# An antibody Fv against a bacterial helix-turn-helix protein

The target is a bacterial protein containing a cro/C1-type helix-turn-helix (HTH) domain. Its binding site spans two helical stretches, the loop between them and flanking loop residues.

Target sequence: MITELNNKQQSKADKELAAYRLRQARIDAGYPTANHASVSFGWSIKTYLQHEEAKRPFNAETALKYSKAFKVSSVWLLGGNADV

Starting Fv: VH: QVQLPESGPRLVKPSETLSLTCSVSGESVSSTLSRWTWIRQHPGKGLEWIGNIAYNGHTNYSPSLKTRLTISIDTSKNQFYLRLNSATAADTAVYYCARAAAERDESGLYYLHIDVWGQGTTVTVSS VL: DIVMTQSPLSLPVTPGEPASISCRSSQSLDDDDDGSDLDWYLQKPGQSPQLLIYLESNRASGVPDRFSGSGSGTYFTLKISRVEAEDVGVYYCMQSEDTPRTFGQGTKVEIK

Predicted structure:
């Protein structure tokens, strides 16, 4: 019970941190809207918005894609302590 | 009204480069809400997505064609281009240019879909 | 690549009757309440393709109500509630979830 609740709270916080960092990386890279970035790189607009709004987590493979686009560390995007 | 006429040689010899131009009218290729797309249709067969390009030069290519494929854009001429090196008979097809545009639905959600197609141009690769 | 498989490949129809075309993807096209990245196109004889349905179930502008799309995950369906003569042509599904975008093989709808 308690471990399960702690895991759910950690998972939600991790997803929200990743979404926040993704949004910041996008803005810092010069893409003022999610649509602008998504169209510029040819990503699914729906899926990108879900990631940026913390509606859907993104995995390491997807983080690498975003890290190359926005020139940040993929480990940092996923909530790690790596330097960006 | 957006129009996308294709142009270029209709006959290409094997091993030569297939080169096509899409001349865009009714919209600027500099639009940040569009990706400019190439699609082909082999004789008697279905549609194959080739790749696309955004205003800033970012491309996405079909992996099966990537090693031979270049898509480029010229914003001053309002055109985008297809180059396919080392042509073979398997490249014989009708080639379409198309616009993939981010549009808002009635609920305000944006989505990217191919909404405008050119009339198509037949390219034959033969000796 | 995500492989899209359509069924049937040929669909003879009688005007006024319903028709149904299925499309199966080799991996899930995620659907978190916003619809799947799956579109349907119609290529009428001698014409370029035209968009019918986007995001699985939304009709494109000017598309009649007799066309409807549904599905989720890996299985999608286009339905025509009452086929009309103008509905003949080849129908394609396309996924736009991933690169490359990929089409099904097409379903030829013709009057029998």
């Amino acid at each position: 019970m308690i471990t399960e609740l702690n895991n759910k709270q950690q998972s939600k916080a991790d997803k929200e941190l990743a979404a926040y960092r993704l949004r910041q990386a996008r803005i810092d890279a010069g893409y003022p809207t999610a649509n602008h970035a998504s169209v510029s790189f040819g990503w699914s607009i729906k899926t990108y918005l879900q990631h940026e709004e913390a509606k859907r987590p993104f995995n390491a493979e997807t983080a690498l894609k975003y890290s190359k686009a926005f020139k940040v560390s993929s480990v940092w995007l996923l909530g790690g302590n790596a330097d960006v | 009204q957006v129009q996308l006429p294709e142009s270029g040689p209709r006959l290409v010899k094997p091993s030569e480069t297939l080169s096509l131009t899409c001349s865009v009218s009714g919209e600027s290729v500099s639009s940040t809400l569009s990706r400019w797309t190439w699609i082909r249709q082999h004789p008697g067969k279905g549609l194959e997505w080739i790749g696309n390009i955004a205003y800033n030069g970012h491309t996405n290519y079909s992996p099966s064609l990537k090693t031979r494929l270049t898509i480029s854009i010229d914003t001053s001429k309002n055109q985008f281009y297809l180059r396919l090196n080392s042509a073979t008979a398997a490249d014989t097809a009708v080639y379409y240019c198309a616009r993939a545009a981010a549009e808002r639905d009635e609920s305000g959600l944006y989505y990217l879909h191919i909404d405008v197609w050119g009339q198509g141009t037949t390219v034959t690769v033969s000796s | 690549d995500i492989v899209m498989t359509q069924s049937p490949l040929s669909l003879p129809v009688t005007p006024g009757e319903p028709a149904s075309i299925s499309c199966r993807s080799s991996q899930s096209l995620d659907d978190d309440d916003d619809g799947s990245d799956l579109d349907w196109y119609l290529q009428k004889p001698g014409q370029s393709p035209q968009l019918l349905i986007y995001l699985e179930s939304n009709r494109a502008s000017g598309v009649p109500d007799r066309f409807s799309g549904s599905g989720s995950g890996t299985y999608f369906t286009l339905k025509i509630s009452r086929v009309e003569a103008e509905d003949v042509g080849v129908y394609y599904c396309m996924q736009s979830e991933d690169t490359p975008r990929t089409f099904g093989q097409g379903t030829k709808v013709e009057i029998k």

The prefixes H: and L: mark the binder's heavy and light chains, and residues without a prefix belong to the target. Numbering is sequential along each chain rather than following an antibody scheme. All structures and outcomes here are computed, and none has been confirmed by experiment.

At the start, CDR-H1 and CDR-H2 face the target from H36 to G42, CDR-H3 rests on N35 and I45, and acidic light-chain residues gather around K46 and R56. Each mutant is made from, and compared with, the best design so far, called the template.

## The rim and the I45–K46 patch

The first mutant, H:S31N + L:P100Q, changes residues in CDR-H1 and CDR-L3 that make no lasting contact with the target. Its predicted binding strength is higher than that of the starting design, and it becomes the template. Neither new side chain engages the target, but H:L33 now packs against N35 and L:D32 forms a salt bridge with K46. The effect is probably indirect, through the seating of the loops, and cannot be assigned to either mutation.

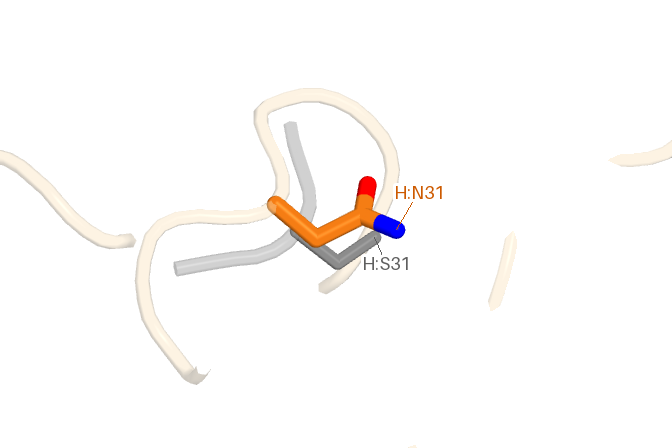
H:S31N, with no target residue near enough to draw; close-ups show old side chains in gray, new ones in orange and target residues in blue. In every panel, a dashed line is a polar contact in that particular model; the text follows the consensus of the predictions, so the two can differ.

H:L112H replaces a CDR-H3 leucine that grazes V39 and I45. Binding-wise, the mutant is predicted to be essentially unchanged, and the template stays. The histidine packs against I45 and L:T99 meets W43, while L:D32 loses its bonds to K46 and Q50. A ring can evidently cover this hydrophobic spot, and the gains and losses may cancel.

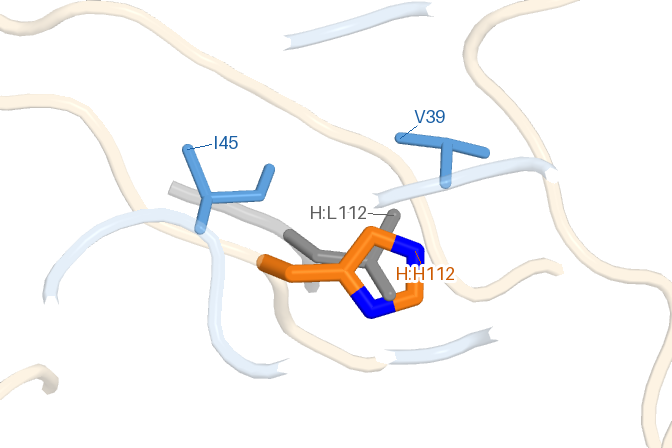
H:L112H beside V39 and I45.

L:D34N removes the charge from a CDR-L1 aspartate lying against K46. The mutant's modelled interaction with the target roughly matches the template's, so it is not kept. Residue L:N34 makes a backbone hydrogen bond to K46, while the L:D32–K46 salt bridge and the L:D37–S44 hydrogen bond disappear. With other aspartates nearby, this charge seems dispensable.

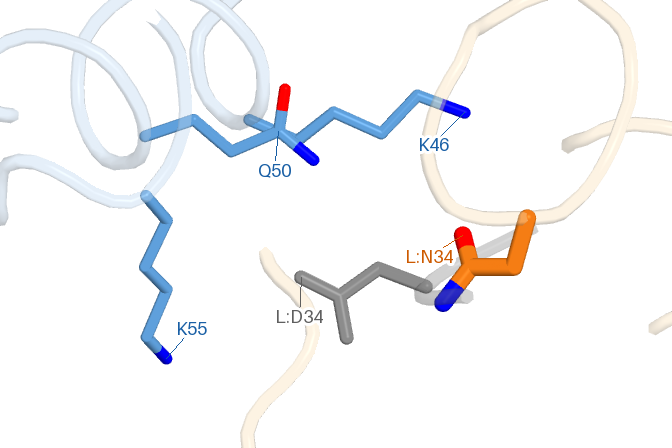
L:D34N with K46, Q50 and K55.

## The heavy chain around S40 and F41

H:R35N + H:A101S shortens an arginine that packs against V39 and G42 and hydrogen bonds to the backbone of V39 and S40. It also changes an alanine that is out of contact. The pair is a neutral change for predicted binding and is set aside. The asparagine retains the bond to V39. New hydrogen bonds join H:T32 to H36 and H:N56 to S40, perhaps offsetting the loss of the H:Y55–H36 bond and the L:D32–K46 salt bridge.

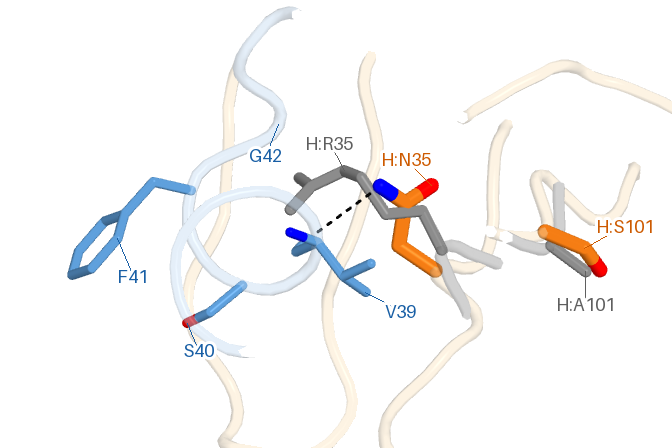
H:R35N + H:A101S, with V39, S40, F41 and G42.

H:A54N puts an amide in place of a CDR-H2 methyl group that rests on S40. Computed binding strength seems level with the template's, which remains in use. The asparagine hydrogen bonds to the S40 backbone, L:D31 reaches R56 through a backbone hydrogen bond, and L:T99 touches W43. An added hydrogen bond need not bring a net gain, since polar groups must give up water to form it.

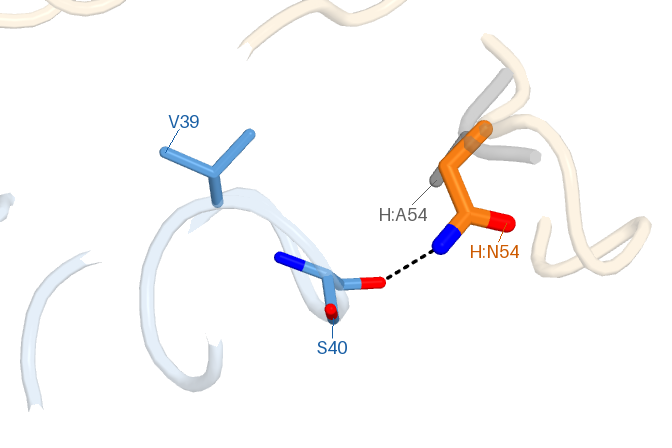
H:A54N next to V39 and S40.

H:N56H alters a nearby asparagine that only brushes Y31 and S40. Predicted binding is improved, and this mutant becomes the template. The histidine packs against S40, with no other change in contacts. Its ring probably covers the serine better than the smaller amide does, while remaining polar enough for the edge of an interface.

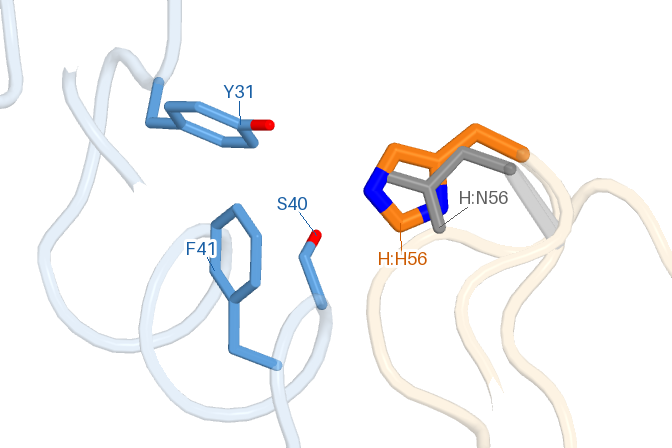
H:N56H among Y31, S40 and F41.

H:A54P + L:D34Q changes the alanine on S40 together with the aspartate that lies against K46 and now hydrogen bonds to Q50. The modelled interaction is far weaker than the template's, and the mutant is discarded. No reliable binding arrangement emerges, so its contacts cannot be described. Both positions accept asparagine, but proline may distort CDR-H2, or the longer glutamine may fit poorly beside K46.

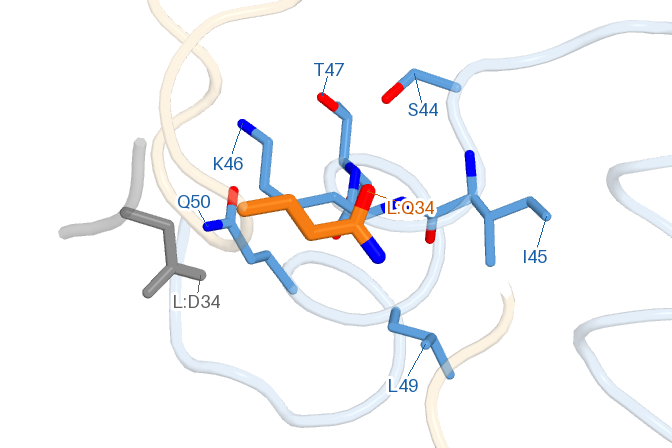
L:D34Q laid onto the template's pose, near S44, I45, K46, T47 and Q50.

H:N60D + L:E97L replaces an asparagine that hydrogen bonds to the F41 backbone and a glutamate that has no steady contact in this template. The pair is a setback for predicted binding and is dropped. The aspartate merely skims G42. H:H58 takes up a bond to the F41 backbone and L:D33 one to Q50, but H:R35 loses its packing on V39, and L:D34 leaves K46 and Q50. Aspartate cannot donate a side-chain hydrogen bond to a backbone carbonyl, which may explain part of the loss, although the leucine could also be responsible.

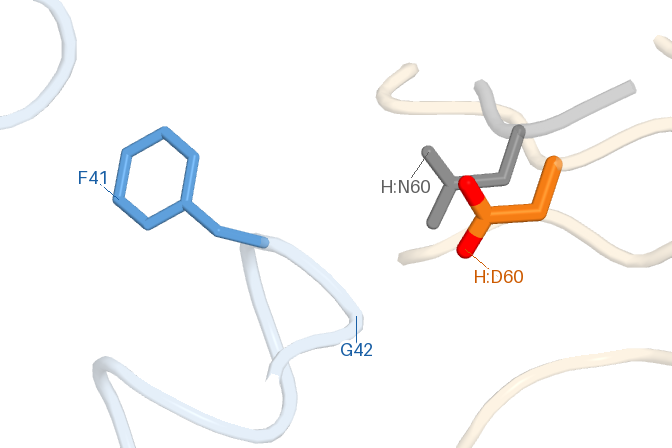
H:N60D beside F41 and G42.

## CDR-H3 and the light-chain loops

H:Y111K + L:R101I changes a tyrosine at the fringe of I45 and an arginine in slight contact with G42. Predicted binding strength is lower than the template's, and neither mutation is retained. The lysine still grazes I45, the isoleucine makes no stable contact, and H:L112 settles against V39. These small shifts do not explain the result, though a lysine may be unwelcome near a surface bearing K46.

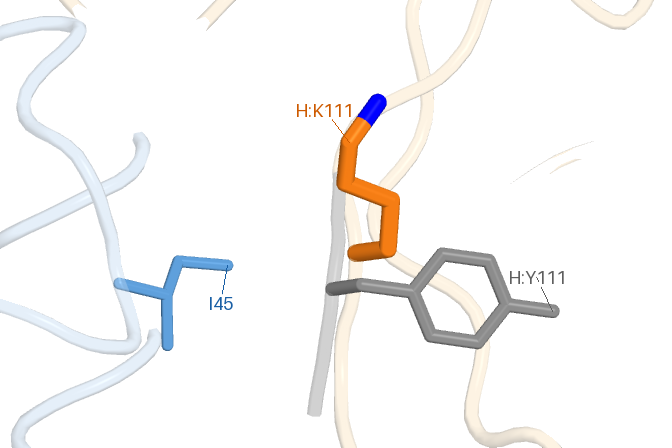
H:Y111K near I45.

H:L112I + L:E97L combines an isomer of the leucine that grazes V39 and I45 with another removal of the noncontacting glutamate. Binding is predicted to be impaired, so the template stands. The isoleucine packs against I45, and no contact is lost elsewhere. Both mutants containing L:E97L fare worse, which casts suspicion on it without isolating it. The glutamate pairs with K46 and R56 in the starting design, and its charge may still help at a distance.

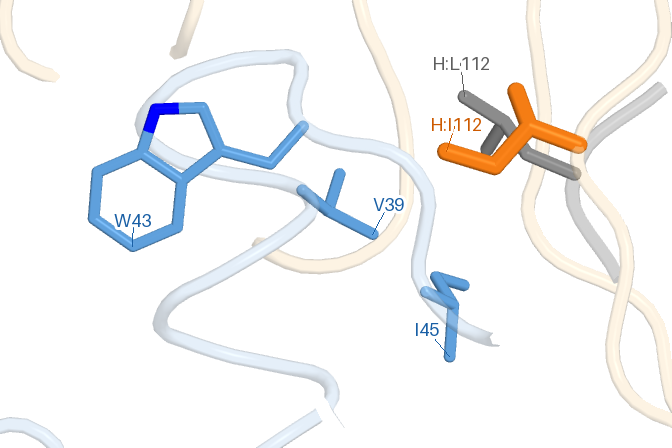
H:L112I with V39, W43 and I45.

L:G35A adds a methyl group to a glycine whose backbone hydrogen bonds to K46. The mutant's computed interaction is about as strong as the template's, and it is not carried forward. The backbone bond survives, and L:T99 packs against W43. Because the bond needs no side chain, alanine apparently serves as well as glycine.

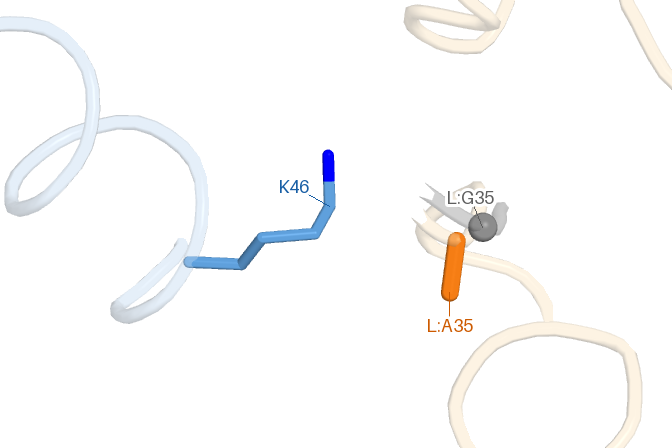
L:G35A beside K46.

L:L29F + L:R101Q enlarges a CDR-L1 leucine that does not contact the target and neutralizes the arginine skimming G42. The pair is an improvement for predicted binding and gives the next template. Neither new residue holds a target contact, yet L:D32 now packs against K46 and L:T99 against W43. The phenylalanine may brace the acidic loop, or the removal of a positive charge may suit this basic patch, but their contributions cannot be separated.

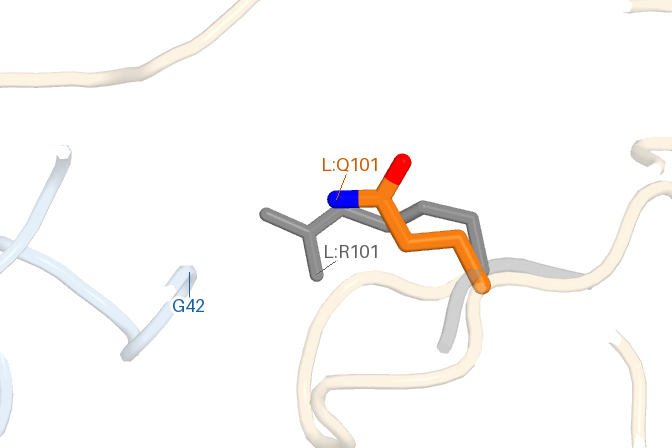
L:R101Q near G42.

## CDR-H1 and CDR-H2 along N35 to G42

H:R35K keeps the charge of the arginine that bonds to the V39 and S40 backbone and lies against V39 and G42. Predicted binding strength is far lower than the template's, and the mutant is rejected. The model finds no dependable way to dock it. Since the mutant with uncharged asparagine here holds its ground, the trouble may lie in enclosing lysine's compact charge without arginine's broad hydrogen-bonding group to satisfy it.

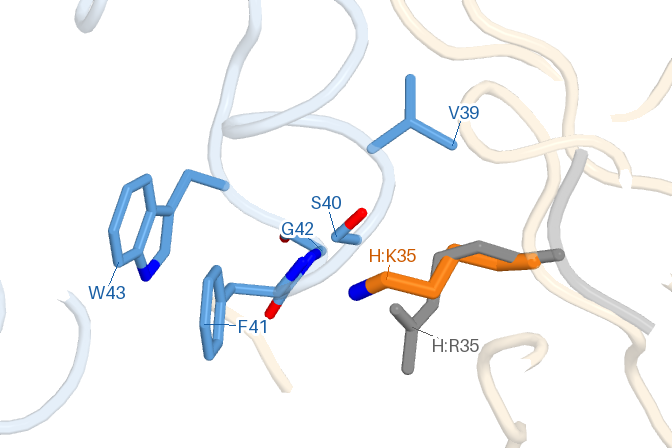
H:R35K laid onto the template's pose, alongside V39, S40, F41, G42 and W43.

H:Y55L + H:H58F replaces the tyrosine that hydrogen bonds to H36 and the histidine that packs against F41. Predicted binding is severely impaired, and the template is kept. The binder shifts on the target, with the phenylalanine still against F41 but the leucine only brushing S40. H:L33 meets H36, and H:R35 trades its S40 backbone bond for bonds to S38 and W43. The H:N60–F41 bond and the L:D30–R56 packing are lost. The original polar rings probably help align CDR-H2, though either mutation could cause the shift.

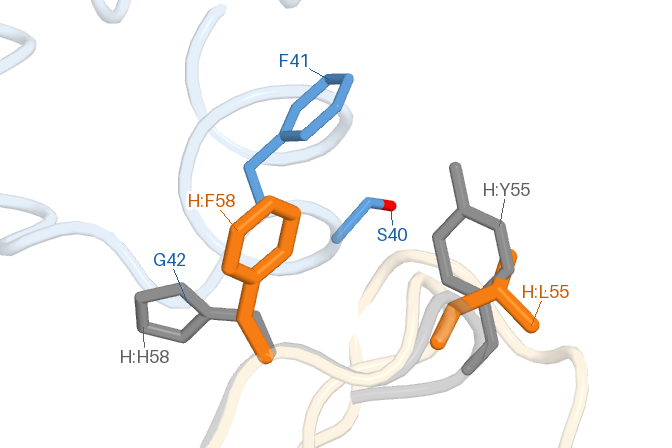
H:Y55L + H:H58F with S40, F41 and G42, the old binder laid onto the new pose.

H:L33N exchanges the leucine resting on N35 for a polar residue of similar size. The modelled interaction is comparable to the template's, and leucine stays. The asparagine hydrogen bonds to N35, suggesting that packing and polar pairing are about equally useful against this amide.

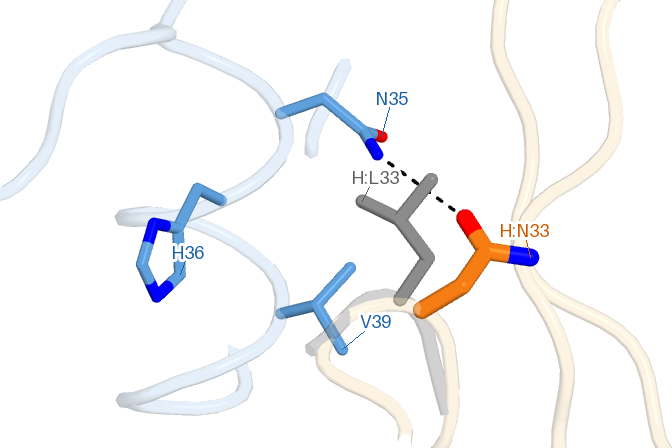
H:L33N facing N35, H36 and V39.

H:R35L + L:Q101R removes the arginine bonded to the V39 and S40 backbone and restores the light-chain arginine in place of a glutamine without steady contacts. The pair improves predicted binding and becomes the template. The leucine touches V39 and G42 only lightly, while L:R101 hydrogen bonds to the G42 backbone. H:Y55 now packs against H36, and H:H56 both packs against and hydrogen bonds to Y31. A smaller, uncharged residue at H:35 may let CDR-H2 settle closer, but the restored arginine could account for some or all of the gain.

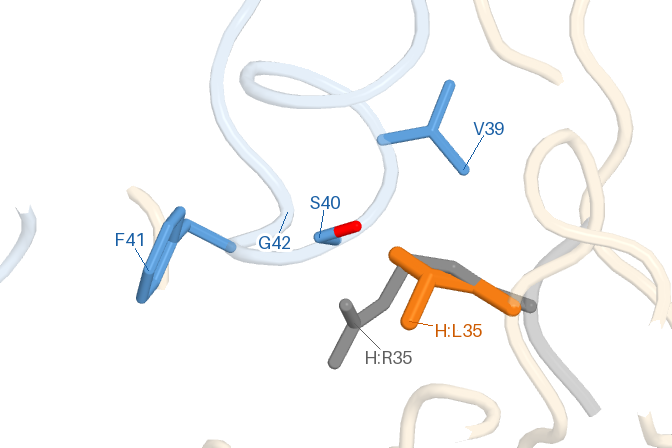
H:R35L with V39, S40, F41 and G42.

## The periphery of CDR-H3

H:E103S + H:I114M changes two residues that have no lasting contact with the target. Computed binding strength seems about the same as the template's, and the pair is not adopted. The serine and methionine also stay clear of the target, which probably explains the lack of effect.

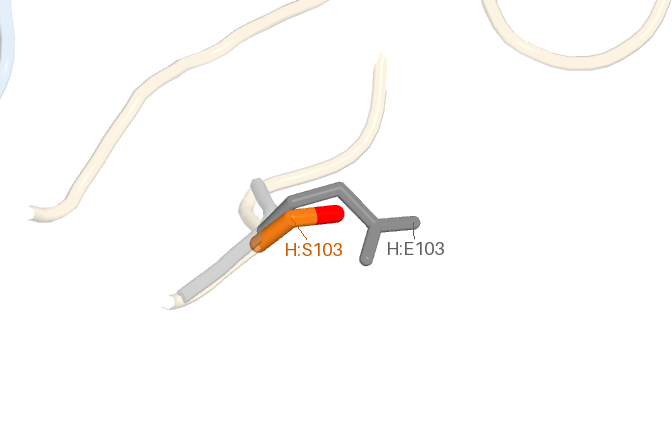
H:E103S, with no target residue close enough to be drawn.

H:D105T + H:Y111T replaces a noncontacting aspartate and the tyrosine at the edge of I45. Predicted binding is practically unchanged, and the template stays. H:T105 makes no steady contact, H:T111 still grazes I45, and H:L109 comes to rest against K46. The ring at H:111 appears unnecessary, so its loss alone is unlikely to explain the setback with H:Y111K + L:R101I.

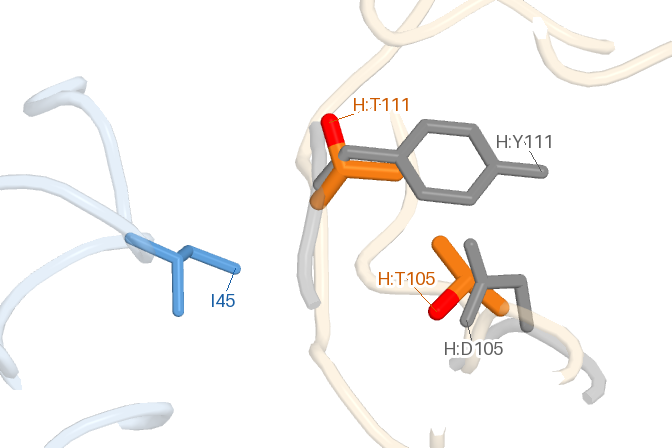
H:Y111T + H:D105T, with I45.

## What the target wants from a binder

The best design is the template produced by H:R35L + L:Q101R. It differs from the start by H:S31N + H:R35L + H:N56H + L:L29F + L:P100Q, with L:R101 back to its original identity. Its predicted binding is far better than that of the starting Fv, and its interface is modelled with confidence.

Final Fv: VH: QVQLPESGPRLVKPSETLSLTCSVSGESVSNTLSLWTWIRQHPGKGLEWIGNIAYHGHTNYSPSLKTRLTISIDTSKNQFYLRLNSATAADTAVYYCARAAAERDESGLYYLHIDVWGQGTTVTVSS VL: DIVMTQSPLSLPVTPGEPASISCRSSQSFDDDDDGSDLDWYLQKPGQSPQLLIYLESNRASGVPDRFSGSGSGTYFTLKISRVEAEDVGVYYCMQSEDTQRTFGQGTKVEIK

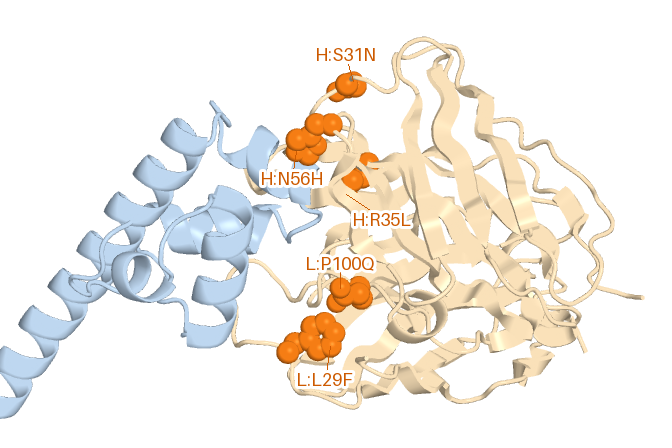
The final complex, with the target in pale blue, the binder in pale orange and side chains that differ from the start as orange spheres.

The predictions favor polar rings in CDR-H2, with H:Y55 on H36, H:H56 on Y31 and S40, and H:H58 on F41. Of all the retained mutations, only H:N56H shows its benefit in isolation. Alanine or asparagine suits H:54, and the hydrogen-bond donors H:N60 and L:R101 meet the backbone of F41 and G42. At H:35, leucine does well in combination with L:R101. H:Y110 and H:L112 provide bulky, largely hydrophobic cover for the patch formed by V39, I45 and L49.

On the light-chain side, the predictions favor an acidic CDR-L1. L:D30, L:D32 and L:D37 form the salt bridges with K46 and R56, while L:D34 bonds to Q50 and the L:G35 backbone to K46. Residues without direct contacts can also matter, probably by positioning the loops.

The clearest mutation to avoid is H:R35K. The predictions also argue strongly against H:A54P + L:D34Q and H:Y55L + H:H58F, and less strongly against H:Y111K + L:R101I and both pairs containing L:E97L.